# Reading a minibinder interface on ribosomal protein eS17

The starting design is a 93-residue minibinder that lays its opening loop and three helices against small ribosomal subunit protein eS17 from Pyrobaculum arsenaticum. Every structure and outcome here is computed, not measured.

Target sequence: MGRVKPKYIKSLAEKLLETYPDRFTDSFEENKKAVAELAEIPSKTVRNKVAGYITRLIKRRKAQEKAETAA

Starting design: QGLISIVDILEDYLQDPDESEFFIADIDGEDDDESTYAFLKGTRKLILRNMKKYKKDKKKRRKLIKALRLVERAMRKVKKQMKRRKLSHHHHQ

The predicted pose of the binder on its target:
Amino acid sequence: MGRVKPKYIKSLAEKLLETYPDRFTDSFEENKKAVAELAEIPSKTVRNKVAGYITRLIKRRKAQEKAETAA
Amino acid sequence: QGLISIVDILEDYLQDPDESEFFIADIDGEDDDESTYAFLKGTRKLILRNMKKYKKDKKKRRKLIKALRLVERAMRKVKKQMKRRKLSHHHHQ
């Protein structure tokens, strides 16, 4: 916790989510596979960081949707 | 369309000199030098592959050459950082 993600990680994640919104879920393991399939990133470490950021964005969105429904 | 590529991200950064310096700063901020260097090496290979693929497209090739220079600059900085850390370690032995 506390480490700011590099801009290139955020840029890759956002572009992937914008281009392929239906290919990502709230599962980190599924998102790792999707990133490897849909992106040209020559580092497993970077791919995993991108997948982690995507997972976080999706979980945040789902939590917001749940809060809105509960109100 | 196709695959989302780190090469395309770098080309976008090169439209703005500030963005390319942010890339260098992000690379300098990574604490795993070996992993970072490997990432940059792989990215360089992708750029070279793209330069062969787009050899007839002068506009794309100019962007790829600039991206290559940026990655090679980042590689030199990481390599220098690795050498400094090794020298510091030897001085403390």

Binder I4 and I6 pair their backbones with the target's around L38 and E40. Binder Y13, F23, D26, I27 and F39 gather around target Y8, while binder F39 and L46 cover target P42. Salt bridges join binder E19 to target K7 and binder E30 to target K49. Each candidate is built on the current lead, the best design so far, and compared with it.

1. What do Q1P and I4V do in the opening loop, where Q1 only grazes target T19 and Y20, and I4 rests on target K15, L16 and T19? Predicted binding is stronger, and this becomes the current lead. P1 settles against target T19 and Y20, with a backbone hydrogen bond to the latter, while V4 leaves T19 but keeps its other contacts. A rigid proline or a smaller branched residue may seat the loop better.

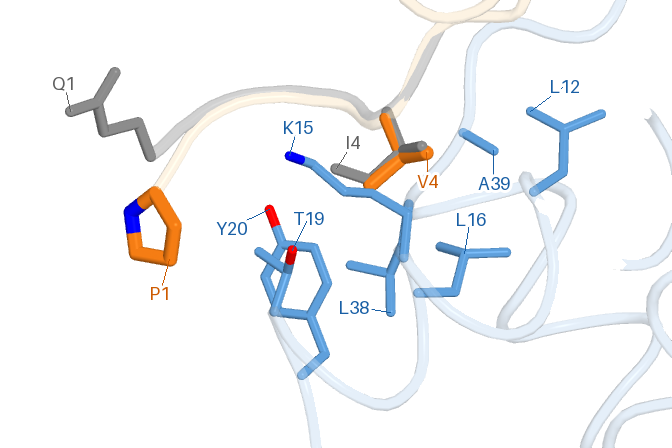
Q1P and I4V near target K15, L16, T19 and Y20, with old side chains gray, new ones orange and target residues blue. Dashes in these pictures mark polar contacts in a single prediction; the discussion ignores those that don't recur across predictions.

2. How do P1H and G2F fare, given that P1 touches target T19 and Y20, and G2 bonds to Y20 through its backbone? The prediction is about level, so the current lead stays. H1 has no lasting contact, but F2 keeps the backbone bond and reaches target T19, and new contacts with target R3 and T45 appear elsewhere. Gains and losses may cancel.

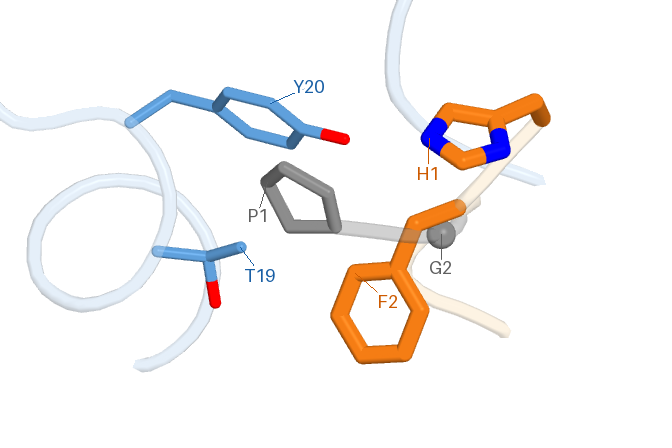
P1H and G2F beside target T19 and Y20.

3. What if P1M replaces that same proline while T43W changes a helix 3 residue that just brushes target P42? The predicted loss is large. The model cannot place the binder reliably, leaving no contacts to read. Tryptophan might be too bulky for the space beside target P42, though its effect cannot be separated from the methionine's.

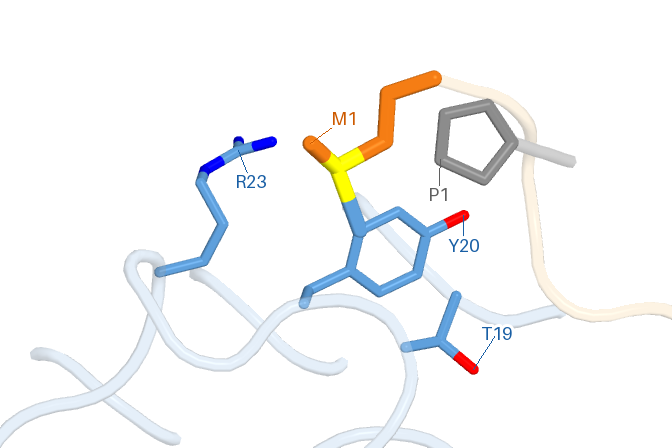
P1M with target T19, Y20 and R23.

4. G2 offers target Y20 a backbone bond, and loop residue E30 bonds to target Y8 and pairs with K49, so what follows from G2W and E30S? Predicted binding hardly changes, and neither is kept. W2 preserves the bond, S30 makes no stable contact, and binder P1 slips off target Y20. The polar links of E30 seem dispensable, perhaps because water can satisfy the same groups.

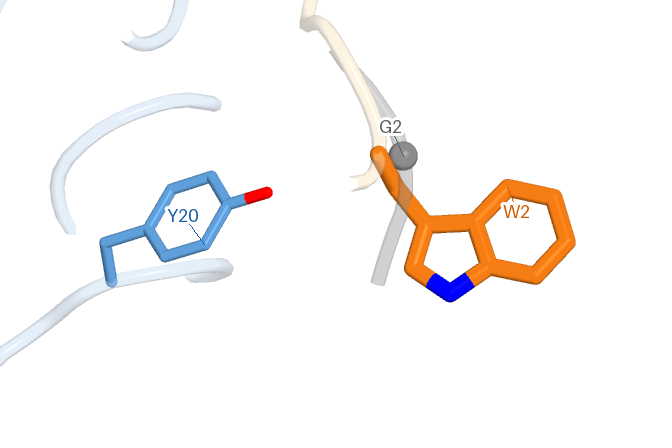
G2W next to target Y20.

5. What happens when P1Q restores the glutamine beside target T19 and Y20, and S35A removes a helix 3 hydroxyl bonded to target T45? The candidate roughly ties in the prediction and is set aside. Q1 touches only target T19, and A35 loses the bond. This hints that I4V mattered more than proline in the first candidate, although the accompanying substitution leaves room for doubt.

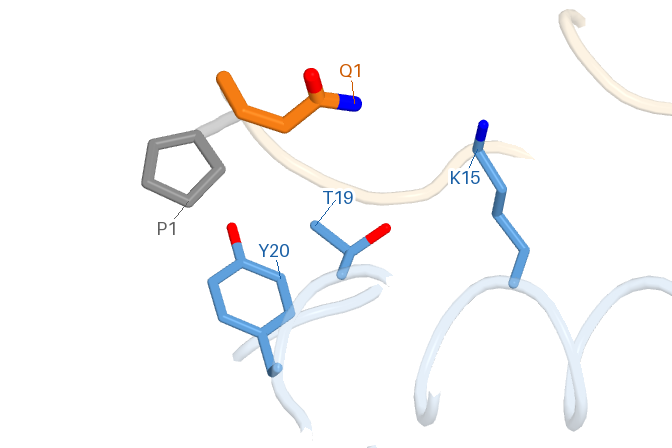
P1Q among target K15, T19 and Y20.

6. Where the opening loop enters helix 1, S5 hydrogen-bonds to target E40 and I6 pairs with its backbone; how do S5K and I6N compare? They come out far behind in the prediction, with no dependable bound arrangement. Serine often caps the start of a helix, and isoleucine supplies a nonpolar surface, so losing either could unsettle the backbone pairing.

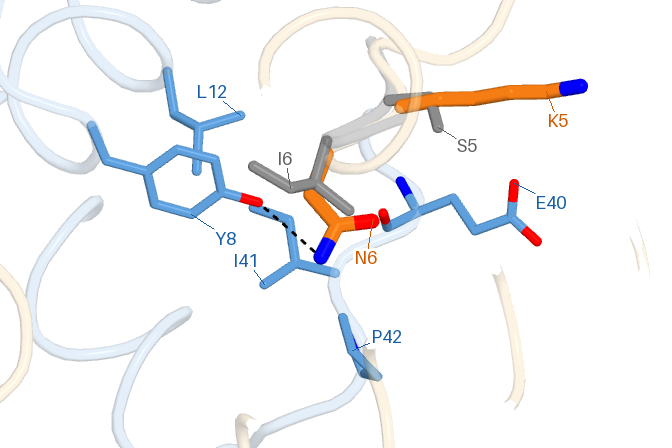
S5K and I6N near target Y8, L12, E40 and P42.

7. F22 in helix 2 has no regular partner, and S35 bonds to target T45, so what do F22Q and S35E bring? They bring a predicted gain and are carried forward. Q22 lies against target K7, while E35 keeps the hydrogen bond and also leans on T45. These flexible polar side chains may suit the polar edge of the site, but either substitution could be responsible.

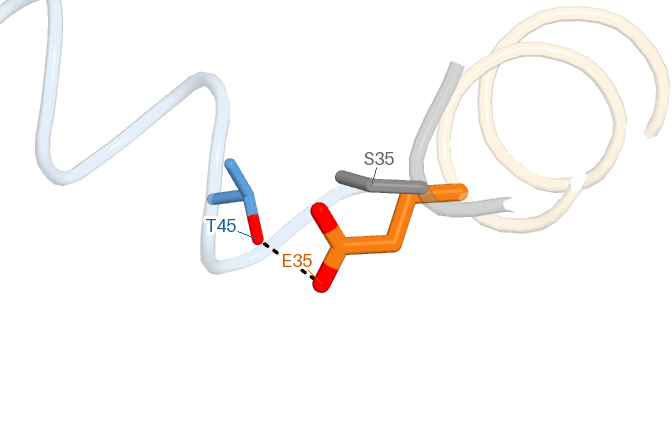
S35E beside target T45.

8. What comes of shortening two side chains with L3V and I9V, when L3 lies on target L38 and E40, and I9 in helix 1 on target S11 and L12? Predicted binding is weaker. V3 trades target L38 for A39, and V9 adds target K15. New salt bridges form elsewhere, but binder S5 loses its bond to target E40. The fit seems to shift, though the contacts give no clear cause for the loss.

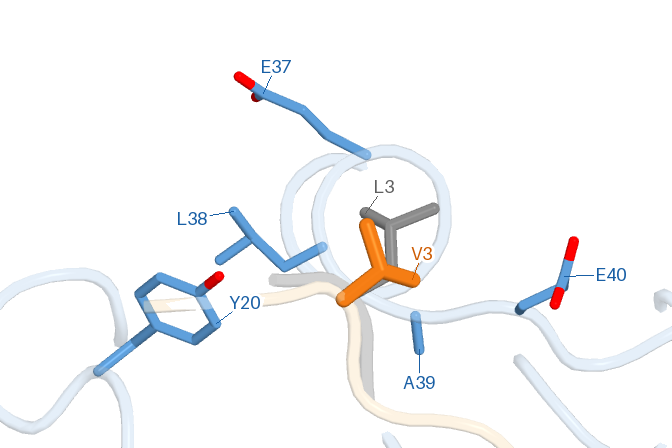
L3V with target Y20, L38, A39 and E40.

9. How about L3Y, at that same spot on target L38 and E40, with Y13S, replacing a helix 1 tyrosine that touches target Y8 and bonds to S11 and the K7 and Y8 backbone? By the model, this candidate is less likely to bind. Y3 keeps target L38 and gains a backbone bond to Y20, which binder P1 abandons. S13 holds nothing steadily, probably being too short, and either disturbance could contribute.

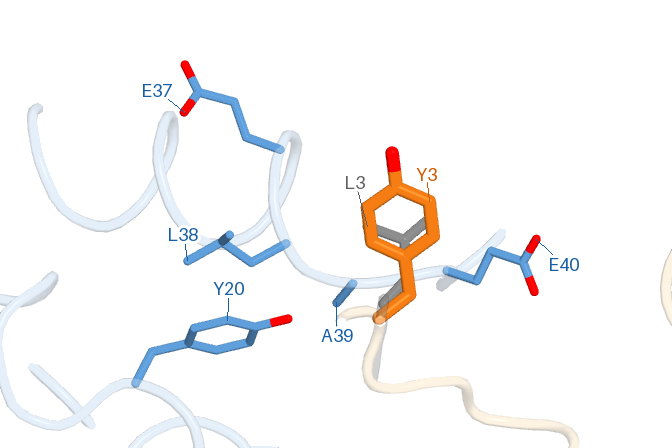
L3Y near target Y20, L38 and E40.

10. With I9 against target S11 and L12, and Q22 against target K7, what is the effect of I9W and Q22E? The result is a predicted loss. W9 extends to target Y8 and E22 forms a salt bridge with K7, but binder Y13 loses its hold on target Y8. The large indole may crowd its neighbor, so added contacts need not mean a better fit.

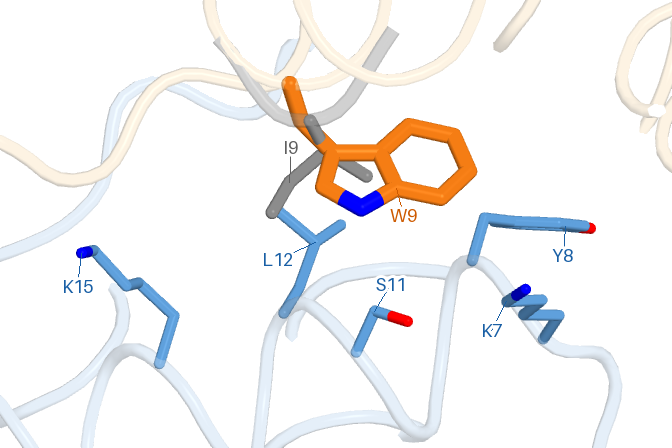
I9W among target K7, Y8, S11 and L12.

11. Y13 bonds to target K7, Y8 and S11, and I27 in helix 2 touches target Y8; where do Y13W and I27M leave the design? It falls behind in the prediction. W13 touches the same residues without the hydrogen bonds, M27 stays on target Y8, and binder I9 moves from target S11 to K15. The new shapes may fit less neatly around target Y8.

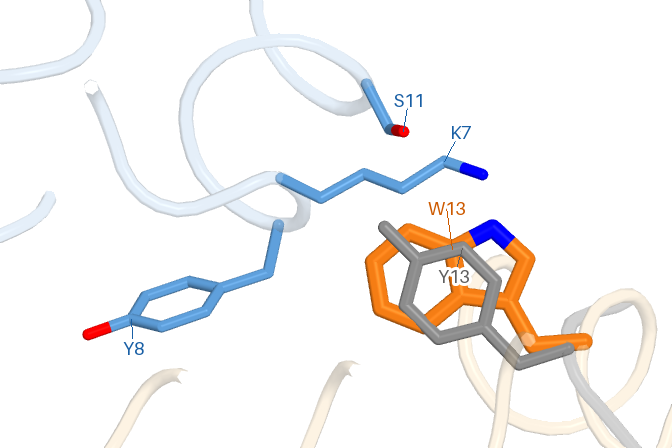
Y13W facing target K7, Y8 and S11.

12. What do P1Y and Q22D change, with P1 sitting on target T19 and Y20, and Q22 on target K7? They make predicted binding weaker. Y1 reproduces the proline's contacts and D22 forms a salt bridge with target K7, but binder E19 no longer nestles against that lysine. Both candidates with an acid at position 22 trail, suggesting that another negative charge between binder E19 and D26 is unwelcome, though neither tests it alone.

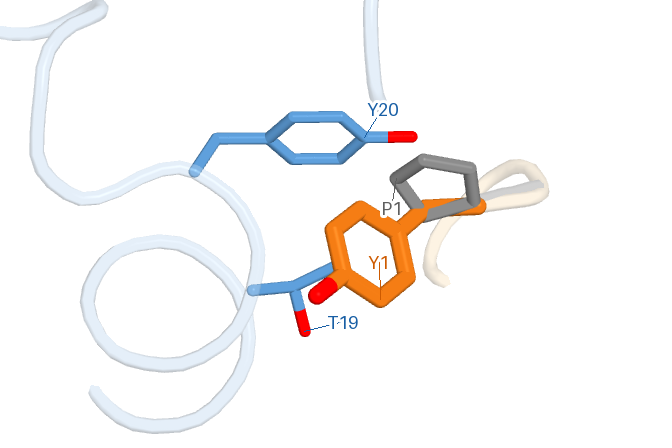
P1Y alongside target T19 and Y20.

13. How does I9V, on target S11 and L12, behave when paired with K55P, at a loop position with no lasting target contact? The prediction is essentially unchanged, and the current lead stands. V9 again adds target K15, and the bond from binder S5 to target E40 again disappears, as does the contact of Q22 with target K7. Since valine seems tolerated here, L3V becomes the likelier cause of the loss in candidate 8.

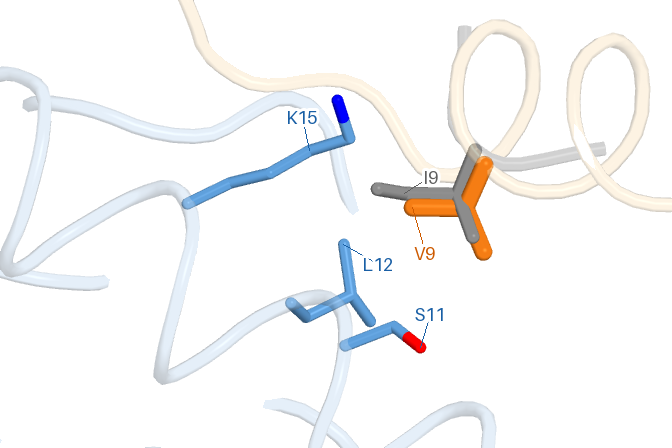
I9V with target S11, L12 and K15.

14. In helix 2, E19 forms a salt bridge with target K7, while D26 bonds to that lysine's backbone and touches target P6 and Y8, so what do E19Q and D26Y do? The model finds this candidate far less likely to bind. Q19 still touches target K7 but cannot pair charges, and Y26 bonds to target K49 instead. Binder Y13 also loses its bond to target S11. One or both acids probably anchor the helix at K7.

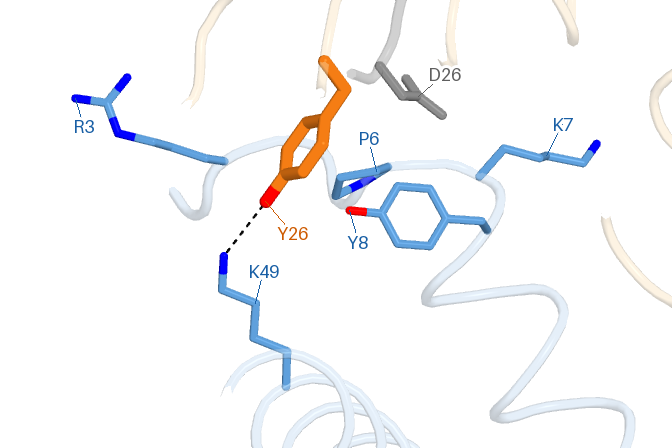
D26Y near target P6, K7, Y8 and K49.

15. What if I6Y alters the residue paired with the backbone of target E40, and Y13Q replaces the tyrosine on target K7, Y8 and S11? Modelled binding is weaker. Y6 keeps the pairing and reaches target Y8 and L12, while Q13 retains only the S11 bond. Binder F23 and I27 both leave target Y8, so the new ring may intrude on that cluster.

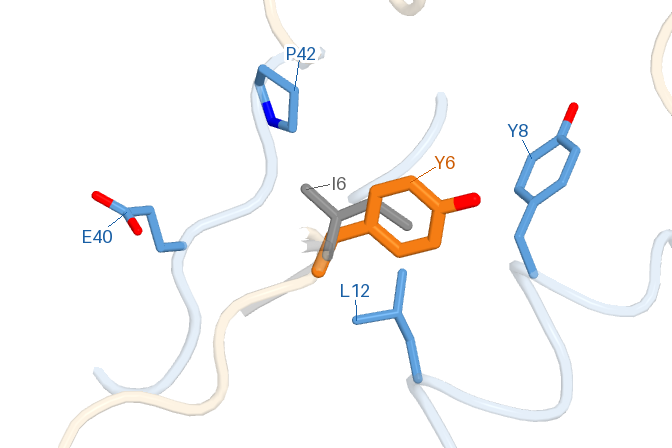
I6Y among target Y8, L12, E40 and P42.

16. Neither L14 in helix 1 nor D28 in helix 2 consistently touches the target; how do L14A and D28L fare? They come out ahead in the prediction and join the current lead. The new residues also stay off the target, and binder S5 now rests against target E40. The contacts explain little. Leucine favors a helix more than aspartate does, so a steadier fold is one possibility.

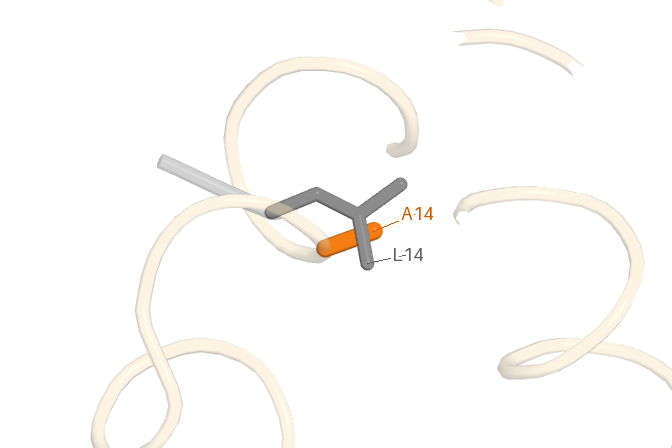
L14A, with no target residue near enough to be drawn.

17. L3 now rests on target L38 and E35 bonds to target T45, so what results from L3P and E35A? Predicted binding stays about the same, and neither is adopted. P3 touches target A39 instead, and A35 lets go of T45. As in candidate 5, that hydrogen bond appears to count for little.

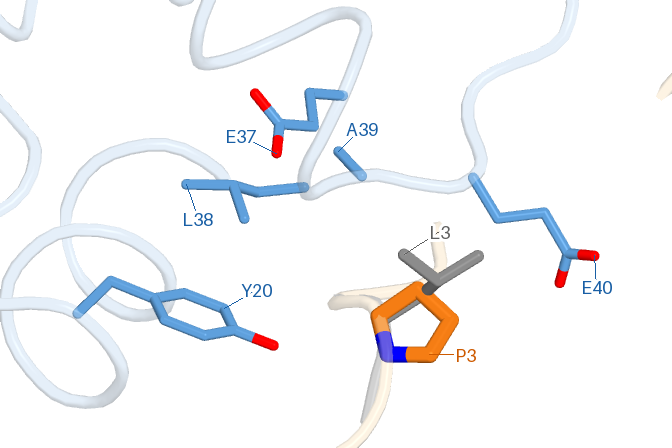
L3P beside target L38, A39 and E40.

18. What if L3P, replacing the leucine on target L38, comes instead with M51Q, at a helix 3 position with no regular target partner? This is another draw in the prediction, leaving the current lead in place. P3 only skims target Y20 and L38, and Q51 stays clear. The leucine's contact looks optional, and the contacts do not show why the proline candidates fare better than the valine one.

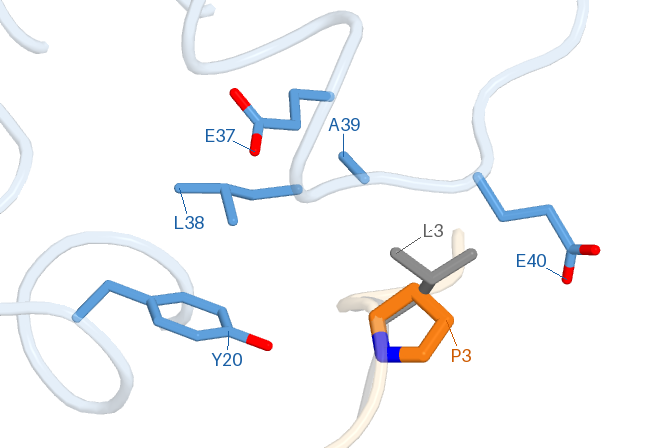
L3P near target Y20, E37 and L38.

19. Y13 bonds to target K7 and S11 and touches Y8, while L46 in helix 3 covers target E40 and P42; what do Y13V and L46M do? There is no clear predicted gain or loss, so they are not kept. M46 covers the same residues, V13 has no lasting contact, and binder S5 releases target E40. The tyrosine therefore seems replaceable, at least alongside M46, and the earlier losses cannot simply be blamed on its missing hydrogen bonds.

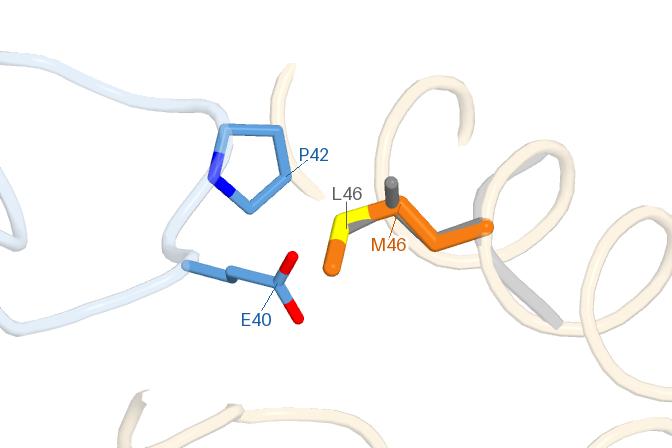
L46M against target E40 and P42.

The best design overall is candidate 16, which carries Q1P, I4V, L14A, F22Q, D28L and S35E. It comes out far ahead of the start in the prediction, and its interface is modelled with confidence.

Final design: PGLVSIVDILEDYAQDPDESEQFIADILGEDDDEETYAFLKGTRKLILRNMKKYKKDKKKRRKLIKALRLVERAMRKVKKQMKRRKLSHHHHQ

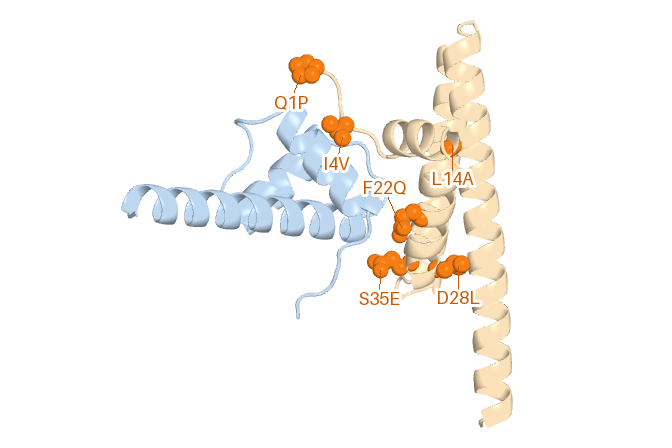
The whole final complex, with the target pale blue, the binder pale orange and side chains that differ from the start as orange spheres.

The predictions favor a binder whose positions 4 to 6 pair with the target backbone at L38 and E40, using a compact nonpolar residue, then serine, then isoleucine. They favor acids at binder positions 19 and 26 to hold target K7, with neutral glutamine at 22, and a modest branched side chain at 9 against target S11 and L12. Binder F23, I27, F39 and L46 supply nonpolar cover for target Y8 and P42, although F23 and F39 are never varied. Tyrosine is a reasonable choice at 13, while positions 1, 2, 30 and 35 appear more forgiving.

The predictions disfavor large aromatics at binder positions 6, 9, 26 and 43, an extra acid at 22, and replacing S5 and I6 with lysine and asparagine. Each of these warnings rests on paired substitutions, so they describe tendencies and leave the share of any one residue uncertain.